# A minibinder against a Proteus PemK/MazF toxin

The binder covers an exposed strand, nearby nonpolar patches and arginine-rich loops on its target, a type II toxin-antitoxin system PemK/MazF family toxin from Proteus. It has 65 residues, with a short strand and loop between two helices.

Target sequence: MDASIKTNKRYPDNIQQDEMHKRRPAIVVKADDRGVKVIPLTSKKPHDLAVNSSIFKLSDESIKNIGDLAKKETYALCDMIQTVCVTRILPPLFKLKGYNQYYRNEDYRASLCRGDKKLLDKGLLSSISKNKFYTEIEELRKTNKNLESELYSLKNDLLILKEMYMYTHESNALYIDEVDNEILLYKNSIE

Starting binder: GDDDDEEIEELKREIREIESGTPSPFNGRIVEVGDEADLTKDDYKVIVRYLRSQLRYAERERRRR

In silico complex, binder last:
């Protein structure tokens, strides 16, 4: 009776039994005046990794030098996001080179690598069954990049054509911006 | 104590002042989340220093944008 009462009072209603309630590494998703939203990290390989799109493995680039994380495969559990008080946020532990000792690296400021940031976004959207939005965002990004490339190419082609026109007997321009005036005058003349 | 509570509330107020200007402090970084039953007075000193460092960094990043 009494032991169960003590353990039950330590869990908020919305926290699962295996959720974070010990000192654990985590990724910060957002910090504001309501708290710090974090995703727990684990070195224990999840059994559902292949089918659970809310879980991803961190790259070595993102976890190098952080305590024992760099020695083991590390997984982010995006579906176990929780909000914690800012008074629980410690700098990560780093291992002192040449010693079996750890220190809190208060100067650590590295973000996740670019690839891991994409996996984080995908995992977060998957945790609330919104994978479709991730796909739509990526399709729009690709389209935007293609349009920017096309615009750049067209601008360059236009510059070349203006320069070629300057060499003709039809142009009085000595500079590209004078060609713009000739183009405007011609446009007005063909209405 | 009361002194610790006041310092924490000041830090929460500093977070609110930065929020609207993204990036938020800590965002996208690996940290360690402590257990309140396990945190010592020395841990809280480290926590406060770290938060202040992250808030200063977030403010610098906001100004560069």
């Amino acid at each position: 009776m009494d032991a169960s009462i003590k353990t039950n009072k330590r869990y908020p209603d919305n926290i699962q039994q295996d959720e974070m309630h010990k000192r654990r590494p985590a990724i910060v998703v957002k910090a504001d005046d309501r708290g710090v939203k974090v995703i727990p990290l684990t070195s224990k390989k999840p059994h559902d990794l292949a089918v659970n799109s809310s879980i991803f493995k961190l790259s070595d680039e993102s976890i190098k030098n952080i305590g024992d994380l760099a020695k083991k495969e590390t997984y982010a559990l995006c579906d176990m996001i929780q909000t914690v008080c800012v008074t629980r946020i410690l700098p990560p532990l780093f291992k002192l080179k040449g010693y079996n000792q750890y220190y809190r690296n208060e100067d650590y400021r590295a973000s996740l690598c670019r690839g891991d940031k994409k996996l984080l976004d995908k995992g977060l959207l998957s945790s609330i069954s919104k994978n479709k939005f991730y796909t739509e965002i990526e399709e729009l990004r690709k389209t935007n990049k293609n349009l920017e490339s096309e615009l750049y190419s067209l601008k360059n082609d236009l510059l070349i054509l203006k320069e070629m026109y300057m060499y003709t007997h039809e142009s009085n321009a000595l500079y590209i911006d004078e060609v713009d005036n000739e183009i405007l005058l011609y446009k007005n003349s063909i209405e | 104590g009361d002194d610790d509570d006041e310092e924490i509330e000041e830090l929460k107020r500093e977070i609110r002042e930065i929020e609207s200007g993204t990036p938020s402090p800590f965002n996208g970084r690996i940290v360690e989340v402590g257990d309140e039953a396990d945190l010592t007075k020395d841990d809280y000193k480290v926590i406060v220093r770290y938060l202040r460092s992250q808030l200063r960094y977030a403010e610098r990043e906001r100004r560069r944008r």

Every structure and outcome here is a computed prediction, not a laboratory measurement. Each trial mutates the best design so far, called the incumbent, and is compared with it. Mutations always refer to the binder.

## Trial 1: R16T/S53A

R16, in the first helix, rests against target D33; S53, in the second, hydrogen-bonds to target R109. R16T/S53A appears to have no effect on predicted binding, so the starting design stays.

T16 hydrogen-bonds to the backbone of target D33, while A53 only grazes target E106 and D107. The serine's bond seems dispensable, unless the threonine compensates for it.

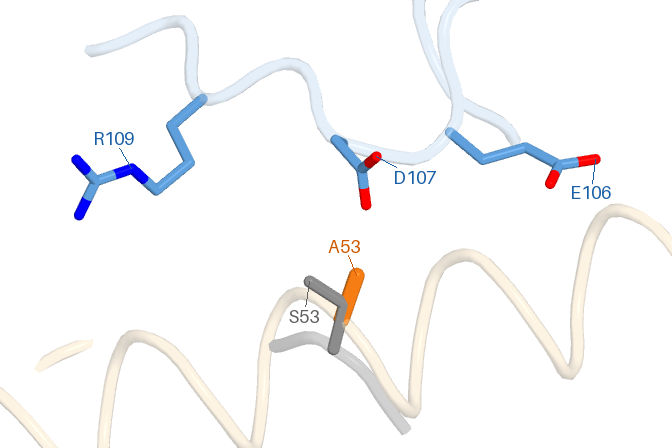
S53A beside target E106, D107 and R109, with the old side chain gray, the new one orange and target residues blue. These views use one predicted model apiece and draw its polar contacts as dashes; a bond that most other predictions lack is treated as absent in the text.

## Trial 2: I15N/P25L/G34A/Q54E

Helical residues I15, P25 and Q54 only brush the target, whereas loop residue G34 hydrogen-bonds through its backbone to target R88. With I15N/P25L/G34A/Q54E, predicted binding holds steady, and the incumbent remains.

A34 preserves the backbone bonds, suggesting room for a methyl group. N15 has no lasting contact, L25 stays peripheral, and E54 forms a salt bridge with target R109 without net benefit.

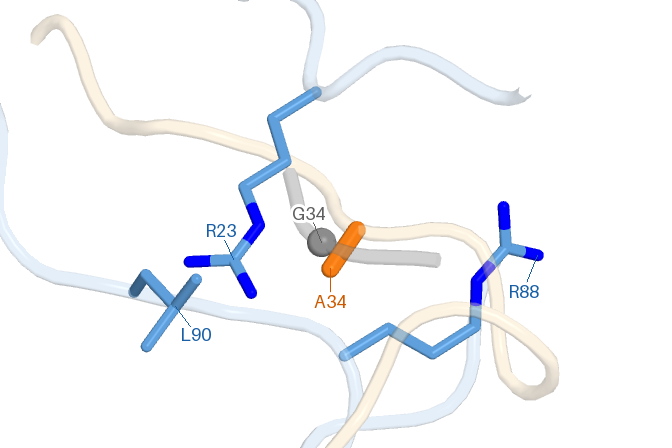
G34A near target R23, R88 and L90.

## Trial 3: R16E/G34E

This pair replaces R16, beside target D33, and G34, bonded to target R88. With R16E/G34E, the binder is predicted to underperform the incumbent and is set aside.

E34 keeps the backbone bonds and gains a salt bridge to target R23, but E16 puts a negative charge next to target D33. Either that repulsion or the longer side chain in the loop could be responsible.

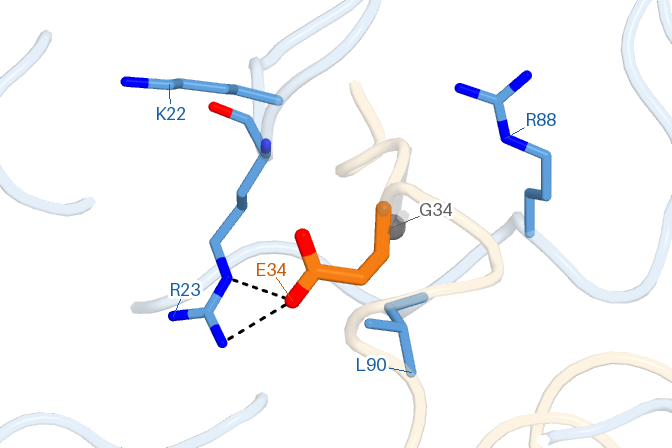
G34E among target K22, R23, R88 and L90.

## Trial 4: F26M/D35R/E36Q/D43Y

F26, ending the first helix, touches target V28 and I89. Loop residues D35 and E36 meet target K22 and R88, and D43, in the second helix, pairs with target R23. If you make F26M/D35R/E36Q/D43Y, predicted binding goes down, so the incumbent stays.

The binder shifts position. M26 loses target I89, Q36 makes only glancing contacts, Y43 abandons the salt bridge, and R35 approaches the like-charged target R23. Stripping acids from a region that faces basic residues is a plausible cost.

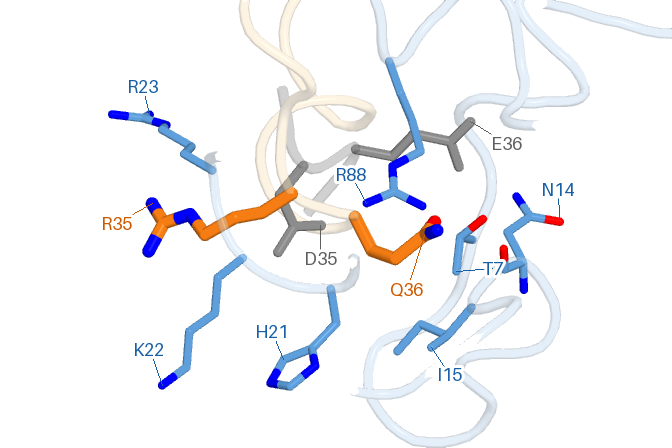
D35R/E36Q near target H21, K22, R23 and R88.

## Trial 5: V46L/L51M

In the second helix, V46 touches target P91 and E106, and L51 touches target V86. According to the prediction, V46L/L51M makes the binder better at holding the target, and this design becomes the incumbent.

L46 lies against target P91 and R104, while M51 only skims target V86. In the first helix, K12 and I15 gain contact with target T87. Leucine's longer reach and a resettling of the helices may both contribute, but neither mutation is tested alone.

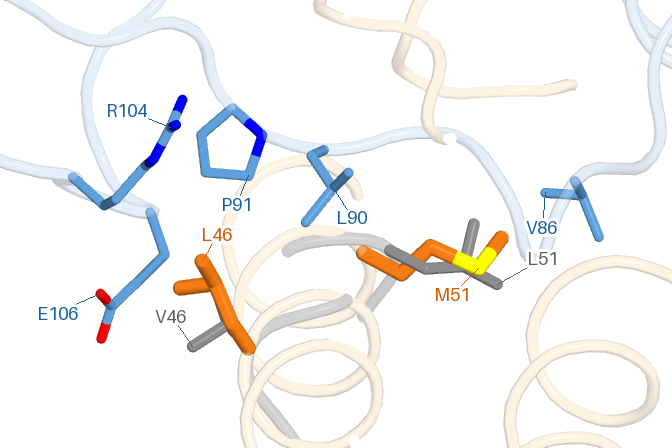
V46L/L51M with target V86, L90, P91, R104 and E106.

## Trial 6: G34L/R49K

G34 bonds to target R88, and R49, in the second helix, forms a salt bridge with target E106. With G34L/R49K, the binder appears to bind much less tightly in the prediction and is dropped.

L34 keeps the backbone bonds and presses against target R23 and L90, while binder D43 loses its bridge to target R23. K49 still touches target E106, but without a salt bridge. Crowding at the loop and lost charge pairing could each outweigh the added contact.

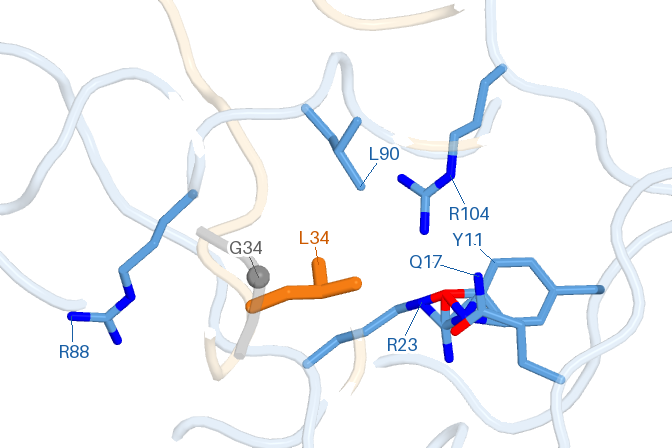
G34L near target R23, R88, L90 and R104.

## Trial 7: G34Y/Y57E

G34 is replaced again, along with Y57, which lies against target R109 from the second helix and hydrogen-bonds to it. G34Y/Y57E appears to impair predicted binding, leaving the incumbent in place.

Y34 touches target L90 and hydrogen-bonds to target R23 and R104; E57 bridges to target R109. Yet binder I30 loses target L112, V33 loses target V38, and D43 again loses its salt bridge. A large residue at 34 may disturb its neighbors' fit.

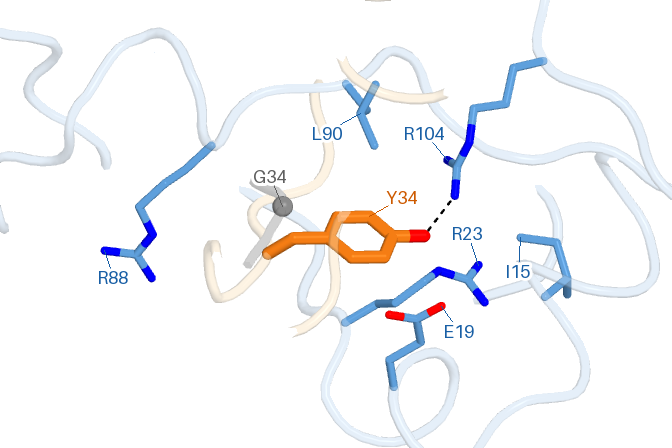
G34Y near target R23, R88, L90 and R104.

## Trial 8: E19F/F26L

In the first helix, E19 touches target V86, and F26 touches target V28 and I89. With E19F/F26L, predicted binding improves, and both mutations pass into the new incumbent.

F19 spreads across target A31, D32, V36 and V86, while L26 retains only target V28. An aromatic ring should suit this largely nonpolar patch better than a carboxylate, which in the starting design sits near the acidic target D32. E19F is thus the likelier contributor, although it is not isolated.

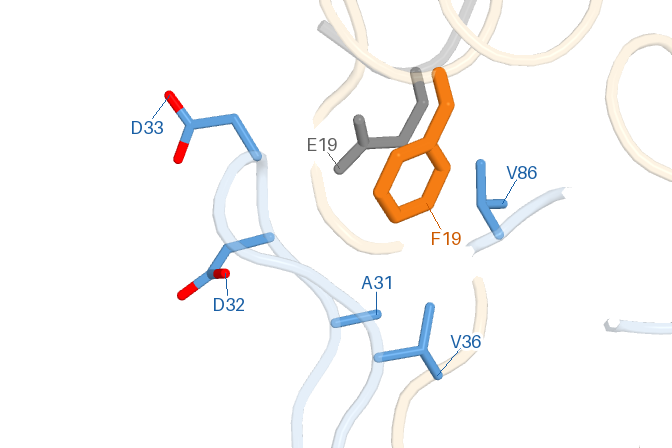
E19F with target A31, D32, V36 and V86.

## Trial 9: L26F/I30L/E32K/V33E

L26 touches target V28, and strand residue I30 meets target I66 and L112. Next along the strand, E32 bridges to target R104, and loop residue V33 contacts target V38, V84 and R88. With L26F/I30L/E32K/V33E, the binder is predicted to fall far below the incumbent and is discarded.

No reliable binding arrangement emerges, so new contacts cannot be read. Reversing a paired charge while altering the neighboring nonpolar residues may disrupt the central strand.

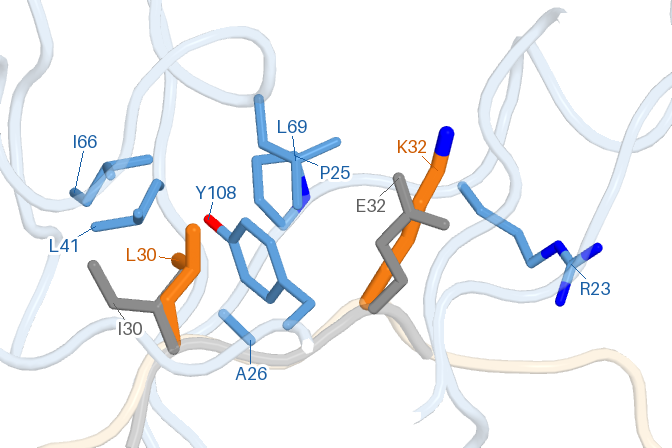
I30L/E32K with target R23, A26, L41 and I66.

## Trial 10: G34P/Y57D

G34 makes its backbone bonds to target R88, and Y57 rests against target R109. If you make G34P/Y57D, predicted binding stays put, as does the incumbent.

Proline has no amide hydrogen to donate and loses the backbone-to-backbone bond, but keeps another bond to target R88 and touches target L90. D57 bridges to target R109. Tolerance of an acid at 57 points toward G34Y as the liability in trial 7.

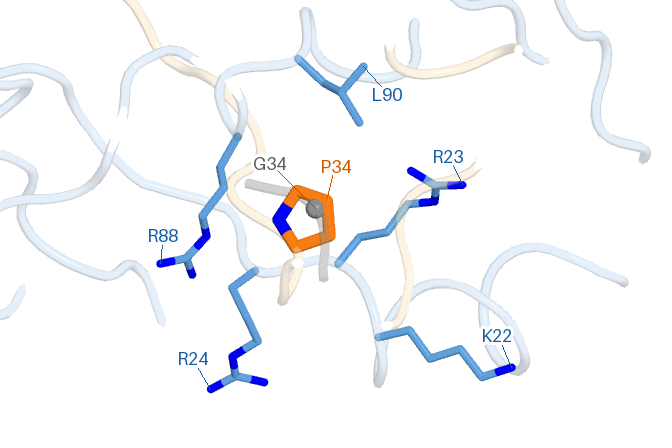
G34P near target R23, R88 and L90.

## Trial 11: V33E/Y50F

V33 contacts target V38, V84 and R88, while Y50, in the second helix, lies against target L90, P91 and E106. According to the prediction, V33E/Y50F makes the binder no better or worse at holding the target, and it is not adopted.

E33 keeps its backbone bond to target R24 and trades the valine contacts for a salt bridge with target R88. F50 retains the tyrosine's partners, suggesting that the hydroxyl contributes little.

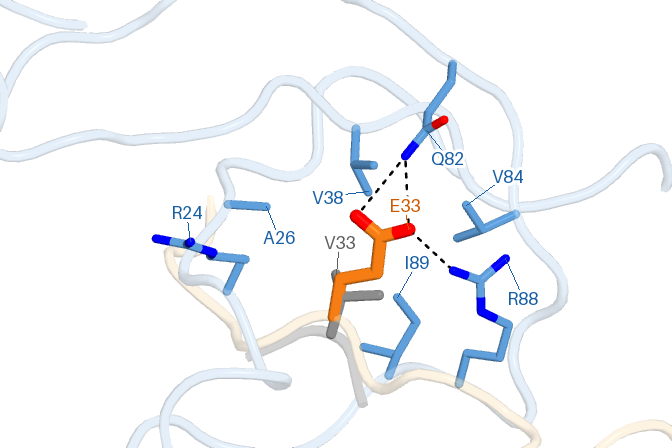
V33E among target R24, V38, V84 and R88.

## Trial 12: V33E/G34D

V33 and G34 fasten the loop through backbone bonds to target R24 and R88, respectively. With V33E/G34D, the binder appears to bind less tightly in the prediction, and the incumbent stands.

D34 bridges to target R23, but E33 now lies against the nonpolar target V84 and I89 without a salt bridge. Since V33E is tolerated in trial 11, suspicion falls on G34D or on the adjacent negative charges.

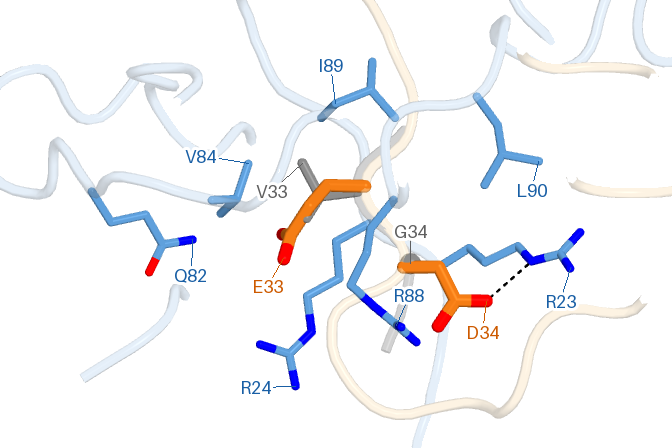
V33E/G34D near target R23, V84, R88 and I89.

## Trial 13: I15W/N27W/S53Y/Q54W

I15 touches target V86 and T87, and loop residue N27 hydrogen-bonds to the backbone of target A31. S53 and Q54 hydrogen-bond along target E106 to Y108. I15W/N27W/S53Y/Q54W appears to impair predicted binding severely and is rejected.

The model finds no dependable placement for the binder. Large aromatic groups may overcrowd the interface while removing polar bonds, but no single mutation can be blamed.

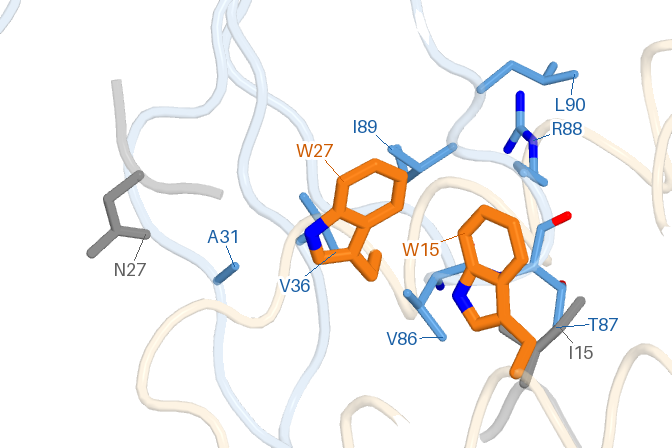
N27W/I15W laid onto the earlier design's pose, near target A31, V36, V86 and T87.

## Trial 14: P23G/P25A/L26F/G34P

P23 and P25, late in the first helix, have no persistent target contact. L26 touches target V28, and G34 bonds to target R88. With P23G/P25A/L26F/G34P, predicted binding improves, making this the incumbent.

G23 brushes target A31, A25 remains uninvolved, and F26 keeps target V28. P34 meets target K22 and L90 while still bonding to target R88, and binder E32 gains a bridge to target R23. G34P brings no net gain in trial 10, so the benefit may depend on the accompanying changes, perhaps through backbone geometry.

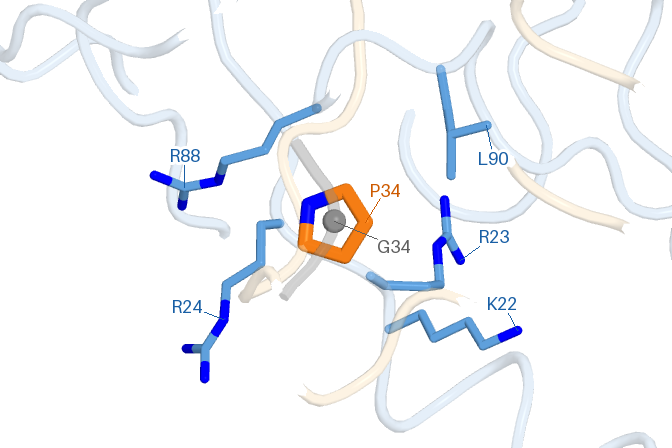
G34P with target K22, R23, R88 and L90.

## Trial 15: R16T/S20R/S24G/D35F

In the first helix, R16 touches target T87, S20 grazes target D33, and S24 makes a backbone bond with target A31. D35 bridges to target R24. With R16T/S20R/S24G/D35F, the binder is predicted to underperform the incumbent and is not kept.

T16 makes only faint contact, and R20 and G24 make none that lasts. F35 reaches target R24, V38, Q82 and V84, but its bridge is gone, as is that between binder E32 and target R23. The lost polar interactions may outweigh the ring's new contacts.

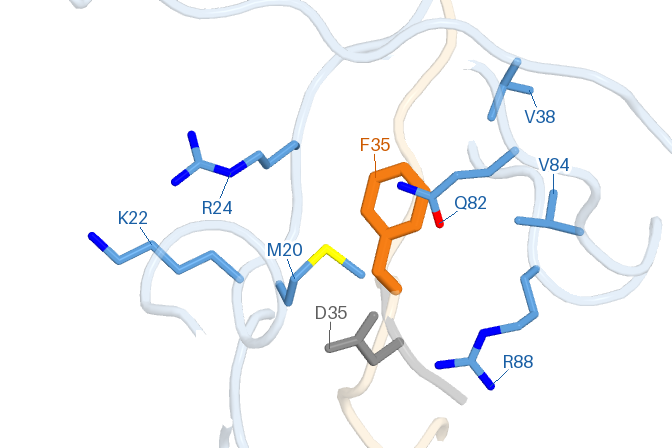
D35F near target R24, V38, Q82 and V84.

## Trial 16: M51A/Q54I

M51 now lies against target V86 and I89, while Q54 skims target R109. If you make M51A/Q54I, predicted binding stays put, and the incumbent is retained.

A51 loses steady contact, I54 leans on target R109, and binder F19 picks up target I89. The methionine therefore seems dispensable here, possibly because other residues compensate.

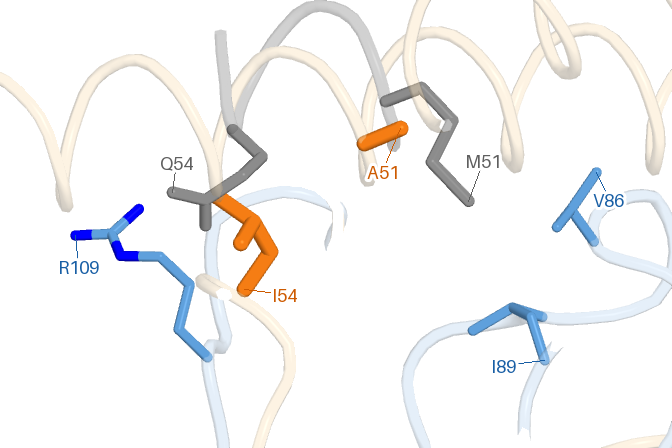
M51A/Q54I with target V86, I89 and R109.

## Trial 17: I30V/E32K

I30 nestles against target L41, I66 and L112, and E32 bridges to target R23 and R104. According to the prediction, I30V/E32K makes the binder worse at holding the target, so it is set aside.

The shorter V30 loses target L112. K32 keeps the backbone bond to target L90 and pairs with target D68, but gives up the arginine bridges. Both losses are plausible causes, consistent with trial 9, which also alters these positions.

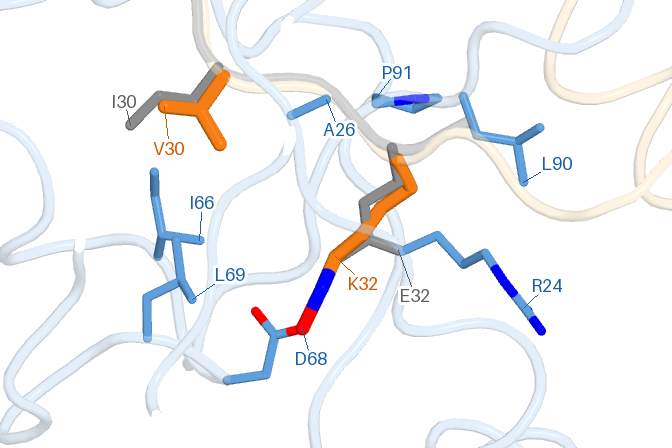
E32K/I30V near target R24, I66, D68 and L90.

## The overall best design

The design from trial 14 is the best, carrying E19F/P23G/P25A/G34P/V46L/L51M. It is predicted to bind far better than the start, with a confidently modelled interface.

Final binder: GDDDDEEIEELKREIREIFSGTGSAFNGRIVEVPDEADLTKDDYKLIVRYMRSQLRYAERERRRR

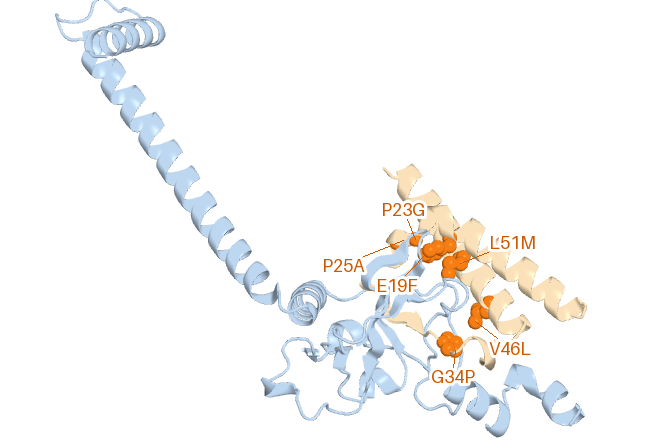
The whole final complex, with the target pale blue, the binder pale orange and side chains that differ from the start as orange spheres.

## What this target wants from a binder

The predictions favor a central strand and loop, binder positions 28 to 34, whose backbone bonds to target R24, A26, V28, R88, L90 and L112. They favor keeping nonpolar I30 and V31 there, and acidic E32 facing target R23 and R104. Position 34 appears to need a compact residue: glycine, alanine or proline. Every variant with aspartate, glutamate, leucine or tyrosine there fares worse despite added contacts, although each carries another mutation.

On the helices, the favored design places aromatic F19 over target V36 and V86, L46 against target L90 and R104, and an aromatic ring at 50 against target L90 and P91. Binder D35 and D43 supply acids for the target's basic K22 to R24 stretch, and R49 pairs with target E106. Positions 51, 53, 54 and 57 appear more permissive.

The predictions argue against reversing the charge at 32 while altering I30, stripping acids from the loop, and adding several bulky aromatics at once. Extra contacts seem worthwhile only when the strand's fit and the existing charge pairs survive.